The target was single-stranded DNA-binding protein from Deltaproteobacteria bacterium HGW-Deltaproteobacteria-12.

Target sequence: MNKVQLEGRLGRDPETKFTASATQITTVSLATSNDYKDKATGQYVKKPASWHSIVCFGDVAKALAEYRKGDIIHAEGKIQYEDWTDAEGKKRTGTKIICFSVELKTT

Starting nanobody, numbered sequentially along the chain: QVQLVESGGGLVQAGGSLRLSCAASGSNVRLSYTGWYRQAPGKQRELVAAIASDGGIYYADSVKGRFTLSRDNAKNTVYLQMNSLKPEDTAVYYCNVYYRRDYWGQGTQVTVSS

Co-folded model of the target and the binder:
Amino acid sequence: MNKVQLEGRLGRDPETKFTASATQITTVSLATSNDYKDKATGQYVKKPASWHSIVCFGDVAKALAEYRKGDIIHAEGKIQYEDWTDAEGKKRTGTKIICFSVELKTT
Amino acid sequence: QVQLVESGGGLVQAGGSLRLSCAASGSNVRLSYTGWYRQAPGKQRELVAAIASDGGIYYADSVKGRFTLSRDNAKNTVYLQMNSLKPEDTAVYYCNVYYRRDYWGQGTQVTVSS
């Protein structure tokens, strides 16, 4: 099983391209919170956000393309790792989330 | 829901031009994905051109350089300008709008005579 659910804010407006076979590809950056509430003080502790590369295809991409920077979305998909060796011979890893669904949570 | 009004089809001589319009209206409709499909007799429906909600544009190879999409945000209308028309462009042209689901127009006939 390779399944991930994310809820967060869009860091910018989506970007759309099309494949040669006319499939829509829409991408965006999604920020998820790492803040937590301290039980002892009742106060929230702020942490740097985690940033995710979101990639959608087809009808899911059409939905994502309607959203804008600052929108809160729920995304469900799978993690895809990209491995490569850079020009210096070092191994590199990147990730993206291939979404099966997206939903606007706040308007 | 979403209502589509297509216009602009007709008969034209090869080398001529036509402009198709697809106006979308309805509750809470914003400028949405709009695709133009065509279907000639005995052929499968094919996507000719599309504009995504965020402005990304697609053209099929068979129409690149001849067909141009444009969008009028104020009228919620997408236009397909068809120049240098060929007999092979003869088909019924359908507007497709995606807003939460697909909506289809009734189609407009384009006939290009040689």
């Amino acid at each position: 099983m390779n399944k991930v659910q994310l809820e967060g804010r869009l860091g910018r407006d989506p970007e759309t391209k099309f494949t040669a076979s006319a499939t829509q590809i829409t991408t965006v950056s999604l920020a998820t919170s790492n803040d937590y509430k301290d039980k002892a003080t009742g106060q929230y502790v702020k942490k740097p956000a985690s940033w995710h590369s979101i990639v959608c295809f087809g009808d899911v991409a059409k939905a994502l393309a309607e959203y804008r920077k600052g929108d809160i979305i729920h995304a469900e998909g799978k993690i895809q790792y990209e491995d490569w060796t850079d020009a210096e011979g070092k191994k590199r890893t990147g990730t993206k989330i291939i979404c099966f669904s997206v939903e606007l949570k706040t308007t | 829901q979403v209502q589509l009004v297509e216009s602009g089809g007709g008969l034209v001589q090869a080398g001529g031009s036509l402009r198709l319009s697809c106006a979308a209206s309805g509750s809470n409709v914003r400028l949405s994905y709009t695709g133009w499909y065509r279907q000639a007799p005995g052929k499968q429906r094919e996507l000719v051109a599309a504009i995504a909600s965020d402005g990304g544009i697609y053209y099929a190879d068979s129409v690149k350089g001849r067909f141009t999409l444009s969008r009028d945000n104020a009228k919620n209308t997408v236009y397909l300008q068809m120049n240098s028309l060929k007999p092979e462009d003869t088909a019924v042209y359908y507007c497709n709008v995606y807003y939460r689901r697909d909506y289809w127009g009734q189609g407009t006939q384009v006939t290009v005579s040689s």

All structures and changes in binding described here came from prediction, not experiment.

The first variant changed the binder's Y to Q at position 33, G to W at position 56 and Y to P at position 58. Predicted affinity was much lower than for the parent, the starting design. In the parent, Y33 in CDR1 lay against target F18 and K62. In CDR2, Y58 met target F18 and A22, while G56 grazed T16 and F18. The variant could not be placed reliably, but losing both aromatic neighbours of F18 was a plausible cause.

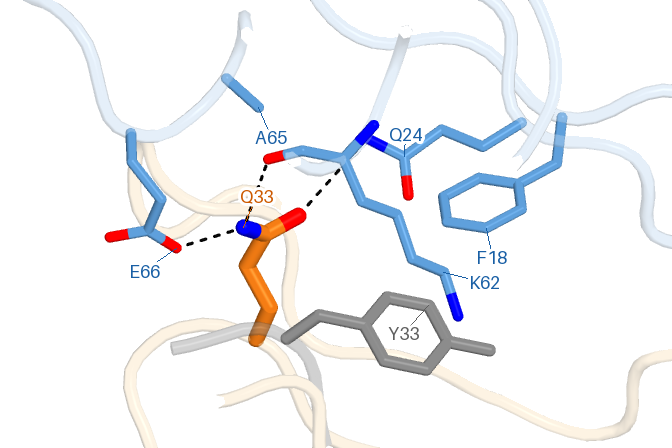
Y to Q at position 33 near target F18 and K62, with the old side chain gray, the new one orange and target residues blue. The close-ups each come from a single predicted structure, whose polar contacts are dashed; the text follows the consensus of the predictions, so the two can differ.

Two CDR3 mutations, N to S at position 96 and Y to W at position 99, lowered predicted affinity sharply. Binder N96 had made no lasting target contact, whereas Y99 had rested on target E66. The larger indole may have fitted poorly there, though no dependable complex emerged to show it.

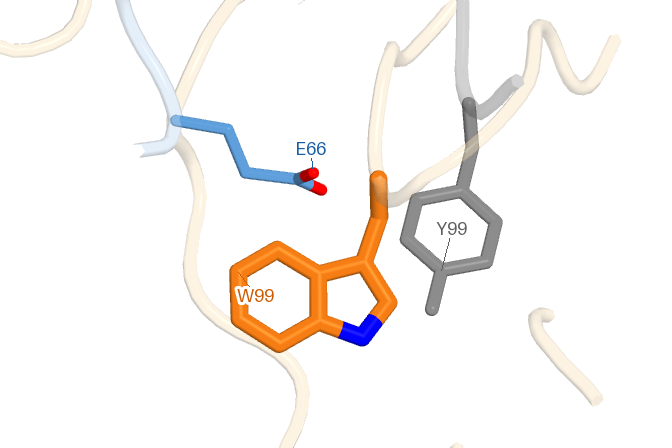
Y to W at position 99, beside target E66.

Next came Y to R at position 33, G to K at position 56 and Y to P at position 58. Predicted affinity was far lower, and the binding geometry was uncertain. Both tyrosines next to target F18 were again gone, and the arginine may also have been repelled by target K62.

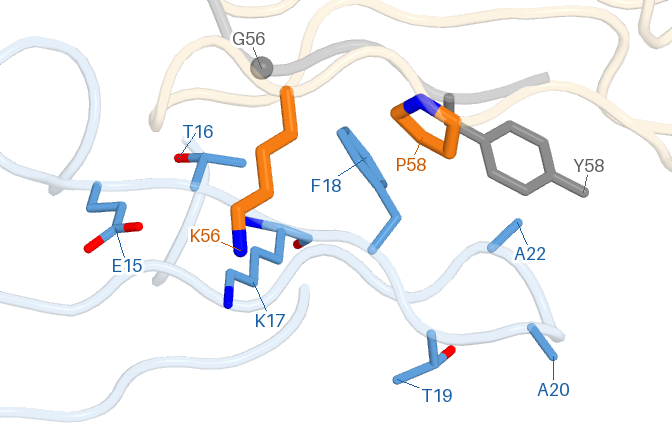
Y to P at position 58 and G to K at position 56, overlaid on the parent's pose near target T16, F18 and A22.

With Y to R at both positions 58 and 99, predicted affinity fell steeply. The parent's rings had touched target F18 and A22 from position 58, and E66 from position 99. The new contacts could not be established, but a flexible, charged arginine seemed a poor match for the nonpolar F18 and A22.

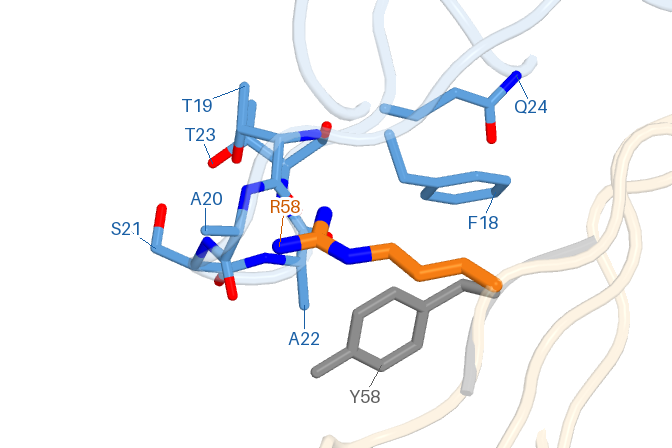
Y to R at position 58, overlaid on the parent's pose near target F18 and A22.

A CDR2 variant combined A to V at position 52, D to S at position 54 and G to T at position 56. Its predicted affinity was lower. Binder D54 had hydrogen bonded to the side chain and backbone of target T16, and the shorter serine kept no steady contact. Binder V52 reached target F18 as well as T16, T56 stayed marginal, and S53 traded its packing on target A65 and E66 for a hydrogen bond to R68. The new contacts apparently did not make up for the lost ones.

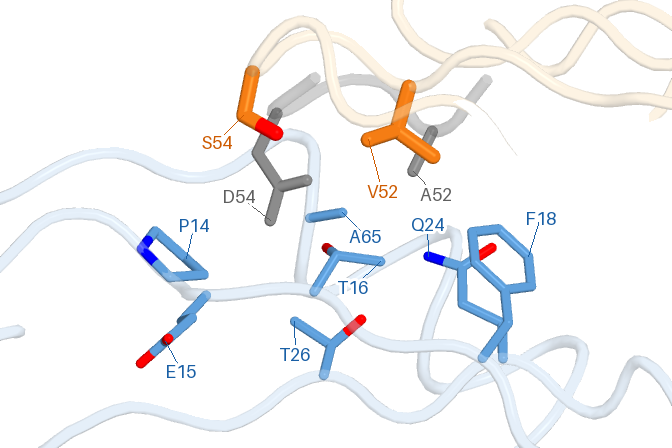
A to V at position 52 and D to S at position 54, with target T16, F18 and A65.

Pairing A to M at position 52 with Y to R at position 58 gave much lower predicted affinity and no trustworthy placement. The binder's small A52 had sat against target T16, where methionine may have lacked room. Removing Y58 from target F18 was an equally possible cause.

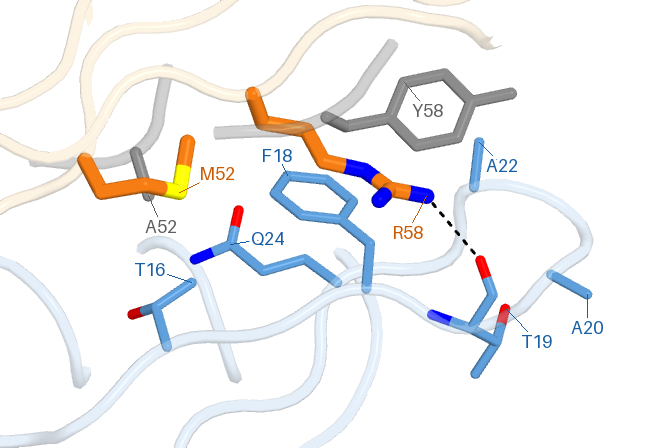
Y to R at position 58 and A to M at position 52, with target T16, F18 and A22.

After A to G at position 52 and S to L at position 53, predicted affinity was again far lower. Glycine removed the methyl group that had touched target T16, and leucine added bulk where serine had met target A65 and E66. Either could have unsettled CDR2, but the modelled complex was too uncertain to tell.

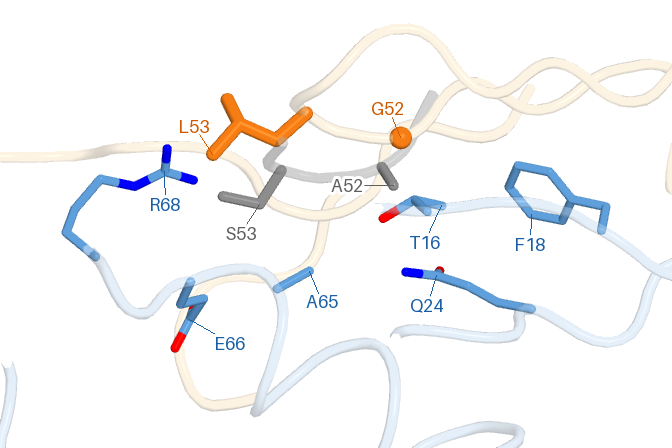
S to L at position 53 and A to G at position 52, with target T16, A65 and E66.

The next variant carried I to V at position 57, Y to W at position 98 and Y to R at position 99. Predicted affinity was higher. Binder W98 kept the tyrosine's contacts with target D59 and K62 and added A63, suggesting that the broader ring covered this helix better. Binder R99 only brushed target E66, although its charge complemented that acid, and position 57 still scarcely reached target F18. The binder's D102 also no longer sat close to the like-charged target D59. No mutation could be credited alone, and all three passed into the new parent.

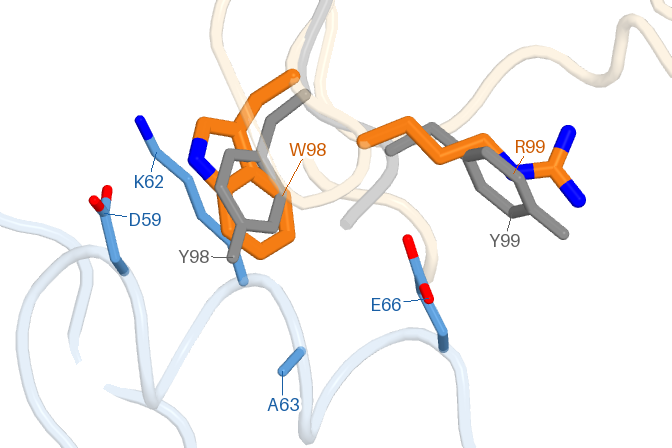
Y to W at position 98 and Y to R at position 99, with target D59, K62, A63 and E66.

On this parent, S to D at position 53 and G to A at position 56 left predicted affinity about the same. Binder D53 added a salt bridge to target R68, A56 settled against target T16 and F18, and binder S32 gained a hydrogen bond to target E66. However, binder R30 came near target R68, and their repulsion may have offset the gains. The parent was kept.

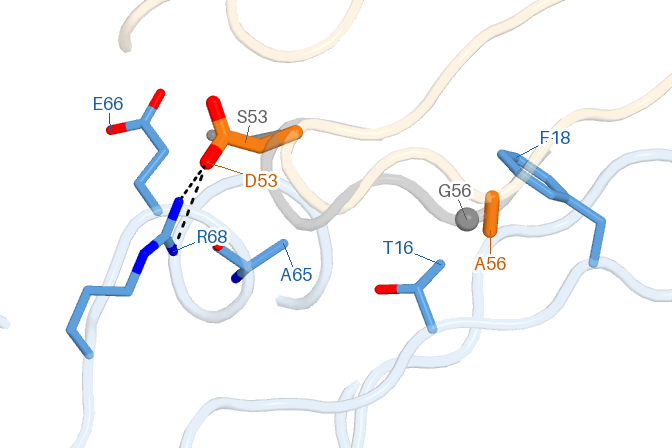
S to D at position 53 and G to A at position 56, with target T16, F18 and R68.

Changing Y to D at position 33 and Y to F at position 58 made predicted affinity much lower, with no reliable binding geometry. Phenylalanine preserved the ring that had faced target F18 and A22. Suspicion therefore fell more on the aspartate, which could complement the charge of target K62 but offered F18 little nonpolar surface.

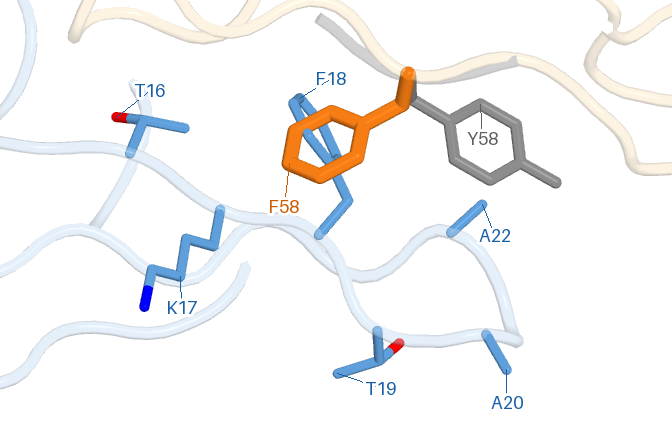
Y to F at position 58, overlaid on the parent's pose near target F18 and A22.

The mutations S to M at position 53 and D to S at position 54 brought a large drop in predicted affinity. Binder M53 touched target A65 and E66, as serine had. Binder S54 still hydrogen bonded to target T16, but lost the bond to its backbone and the packing against E15, T16 and A65. Serine was probably too short to do the aspartate's whole job.

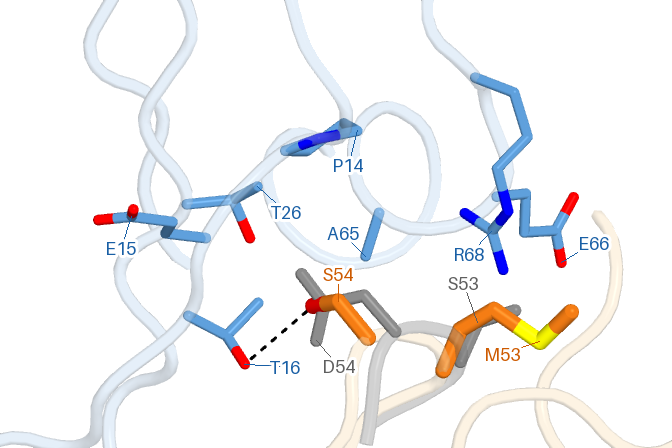
D to S at position 54 and S to M at position 53, with target E15, T16, A65 and E66.

Another variant joined Y to S at position 33, S to Y at position 53 and D to E at position 54. It fell far below the parent in predicted affinity. Binder S33 retained target K62 but lost F18, while Y53 extended to target R68. Binder E54 preserved the hydrogen bonds to target T16, though not the packing on E15 and A65. Losing the ring at position 33 was a likely cost, and binder D102 also returned to the vicinity of target D59, albeit with a salt bridge to K62.

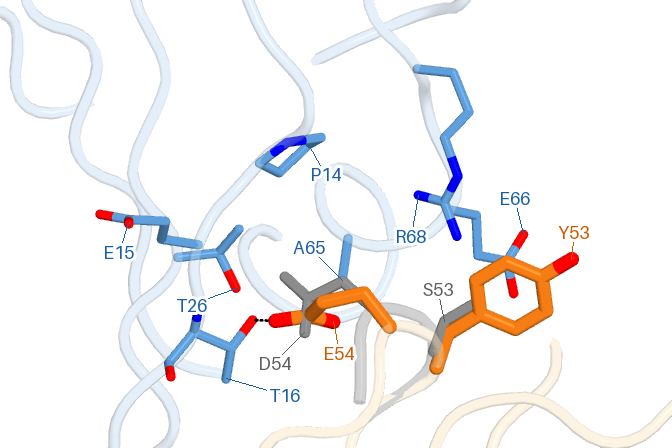
D to E at position 54 and S to Y at position 53, with target T16, A65, E66 and R68.

For S to M at position 53, D to E at position 54 and V to Y at position 57, predicted affinity was also much lower. Contacts at positions 53 and 57 hardly changed, but this time binder E54 missed the backbone of target T16. In CDR3, W98 exchanged target D59 for E66, and R99 formed a salt bridge with E66. The larger CDR2 side chains may have shifted the fit at a cost that the salt bridge could not repay.

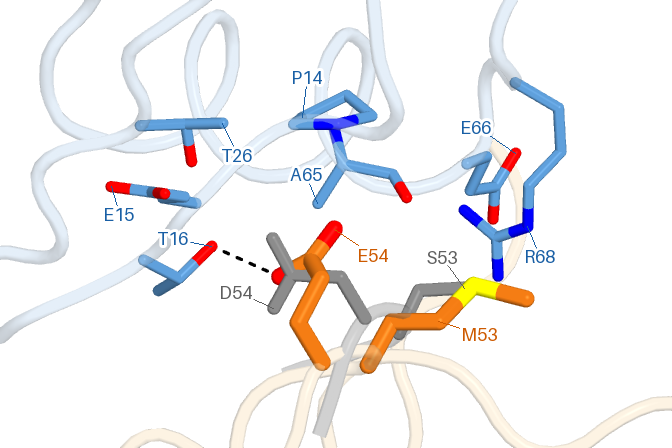
D to E at position 54 and S to M at position 53, with target P14, T16, A65 and E66.

Together, Y to R at position 33, S to L at position 53 and Y to F at position 58 lowered predicted affinity. Binder F58 held on to target F18 and A22, so those contacts did not need the hydroxyl. Binder R33 hydrogen bonded to target Q24, but lost F18 and put a positive charge beside K62. Binder L53 only skimmed the target helix, and D54 lost a hydrogen bond to target T16. Any of these changes could have contributed.

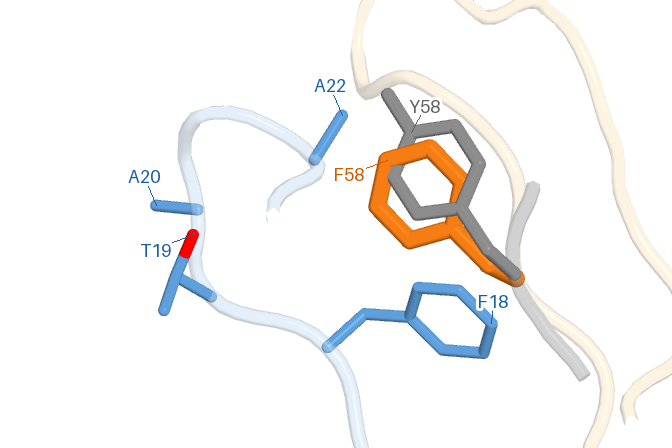
Y to F at position 58, with target F18 and A22.

When D to E at position 54 was paired with G to A at position 56, predicted affinity was essentially unchanged, and the parent stayed. Binder E54 maintained the hydrogen bonds to target T16 while giving up E15 and A65. Binder A56 pressed against T16, and S32 hydrogen bonded to target E66. Glutamate thus seemed tolerable here, perhaps because gains and losses balanced.

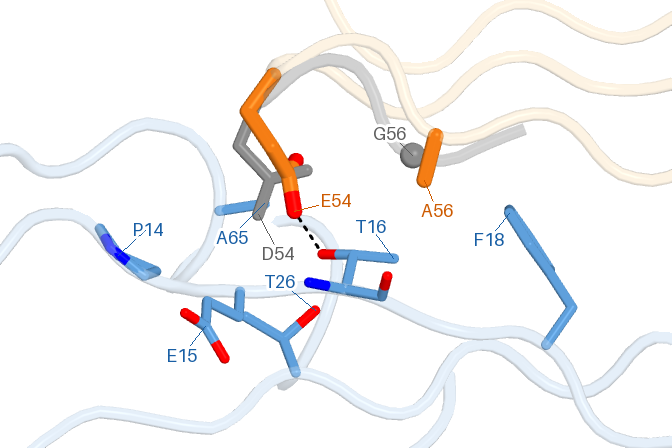
D to E at position 54 and G to A at position 56, with target E15, T16, F18 and A65.

Combining G to A at position 56 with V to L at position 57 gave higher predicted affinity. The alanine's methyl group rested on target T16, which glycine had hardly reached, and binder S32 again hydrogen bonded to target E66. Binder L57, like valine, only grazed target F18, so contacts did not explain its role. Alanine had twice appeared without a net gain, and may have helped here because the binder's S53 and D54 were intact, although the leucine could also have mattered. Both mutations were carried into the new parent.

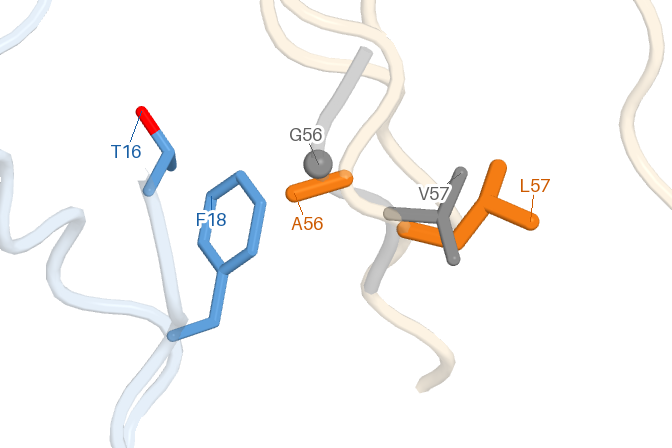
G to A at position 56 and V to L at position 57, with target T16 and F18.

From there, D to N at position 54 and A to S at position 56 led to lower predicted affinity. Binder N54 kept a hydrogen bond to target T16 but lost the backbone bond and the packing. Binder S56 bonded to that backbone instead, and S53 swapped packing on target A65 for a bond to its backbone. These neutral groups apparently substituted poorly for the carboxylate, a strong hydrogen bond acceptor.

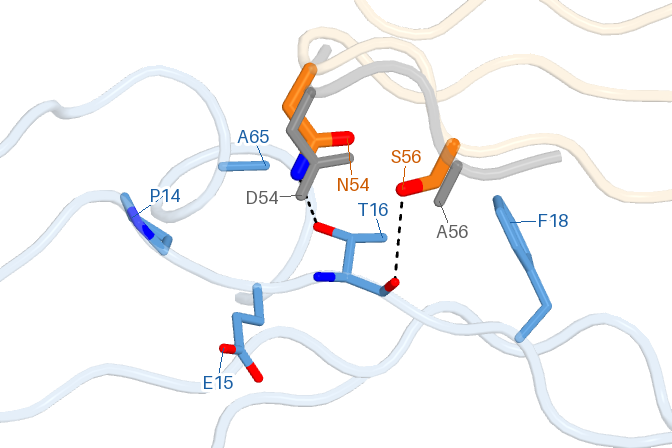
D to N at position 54 and A to S at position 56, with target T16, F18 and A65.

A variant with D to V at position 54 and L to Y at position 57 had lower predicted affinity. Binder V54 touched target T16, but its hydrocarbon side chain could form no hydrogen bonds, which was the likeliest cost. Binder Y57 remained at the fringe of target F18, and the binder's S32 and S53 lost their packing against the target helix.

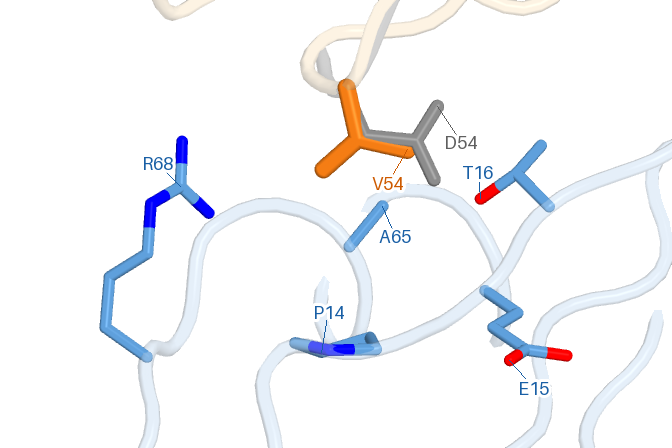
D to V at position 54, with target T16 and A65.

The best design overall therefore carried G to A at position 56, I to L at position 57, Y to W at position 98 and Y to R at position 99. Its predicted affinity was much higher than that of the starting nanobody, and its interface was modelled with moderate confidence.

Final sequence: QVQLVESGGGLVQAGGSLRLSCAASGSNVRLSYTGWYRQAPGKQRELVAAIASDGALYYADSVKGRFTLSRDNAKNTVYLQMNSLKPEDTAVYYCNVWRRRDYWGQGTQVTVSS

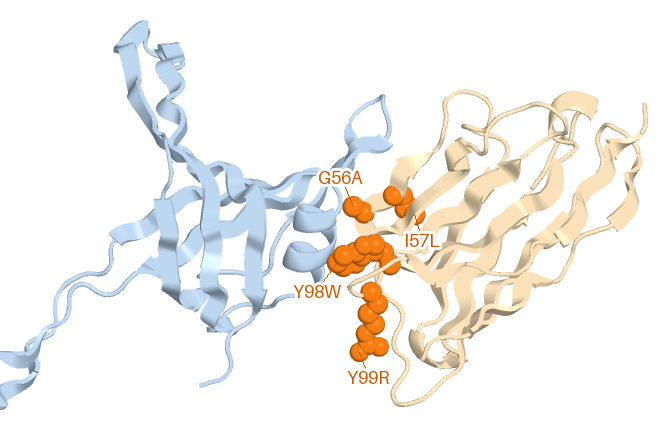
The whole final complex, with the target pale blue, the binder pale orange and side chains that differ from the start as orange spheres.

The predictions favored a binder that engaged both the target's strand residues T16, F18 and A22 and its helix from D59 to E66. Around target F18, they favored aromatic rings at binder positions 33 and 58. Every variant that removed either ring fared worse, though always in company with other mutations. At target T16, they favored a hydrogen bonding carboxylate at binder position 54, most dependably aspartate, flanked by small alanines at positions 52 and 56. Along the helix, the preferred binder had serines at positions 32 and 53 near target E66, and a broad tryptophan at position 98 across D59, K62 and A63. The binder's L57 and R99 belonged to that combination but had little direct contact.

The predictions argued against charged or small polar replacements for the binder's Y33, proline or arginine at position 58, bulky residues at position 53, and neutral ones at position 54. An extra salt bridge did not ensure higher predicted affinity. The gains came with modest additions of packing that left the existing contacts with target T16 and F18 in place.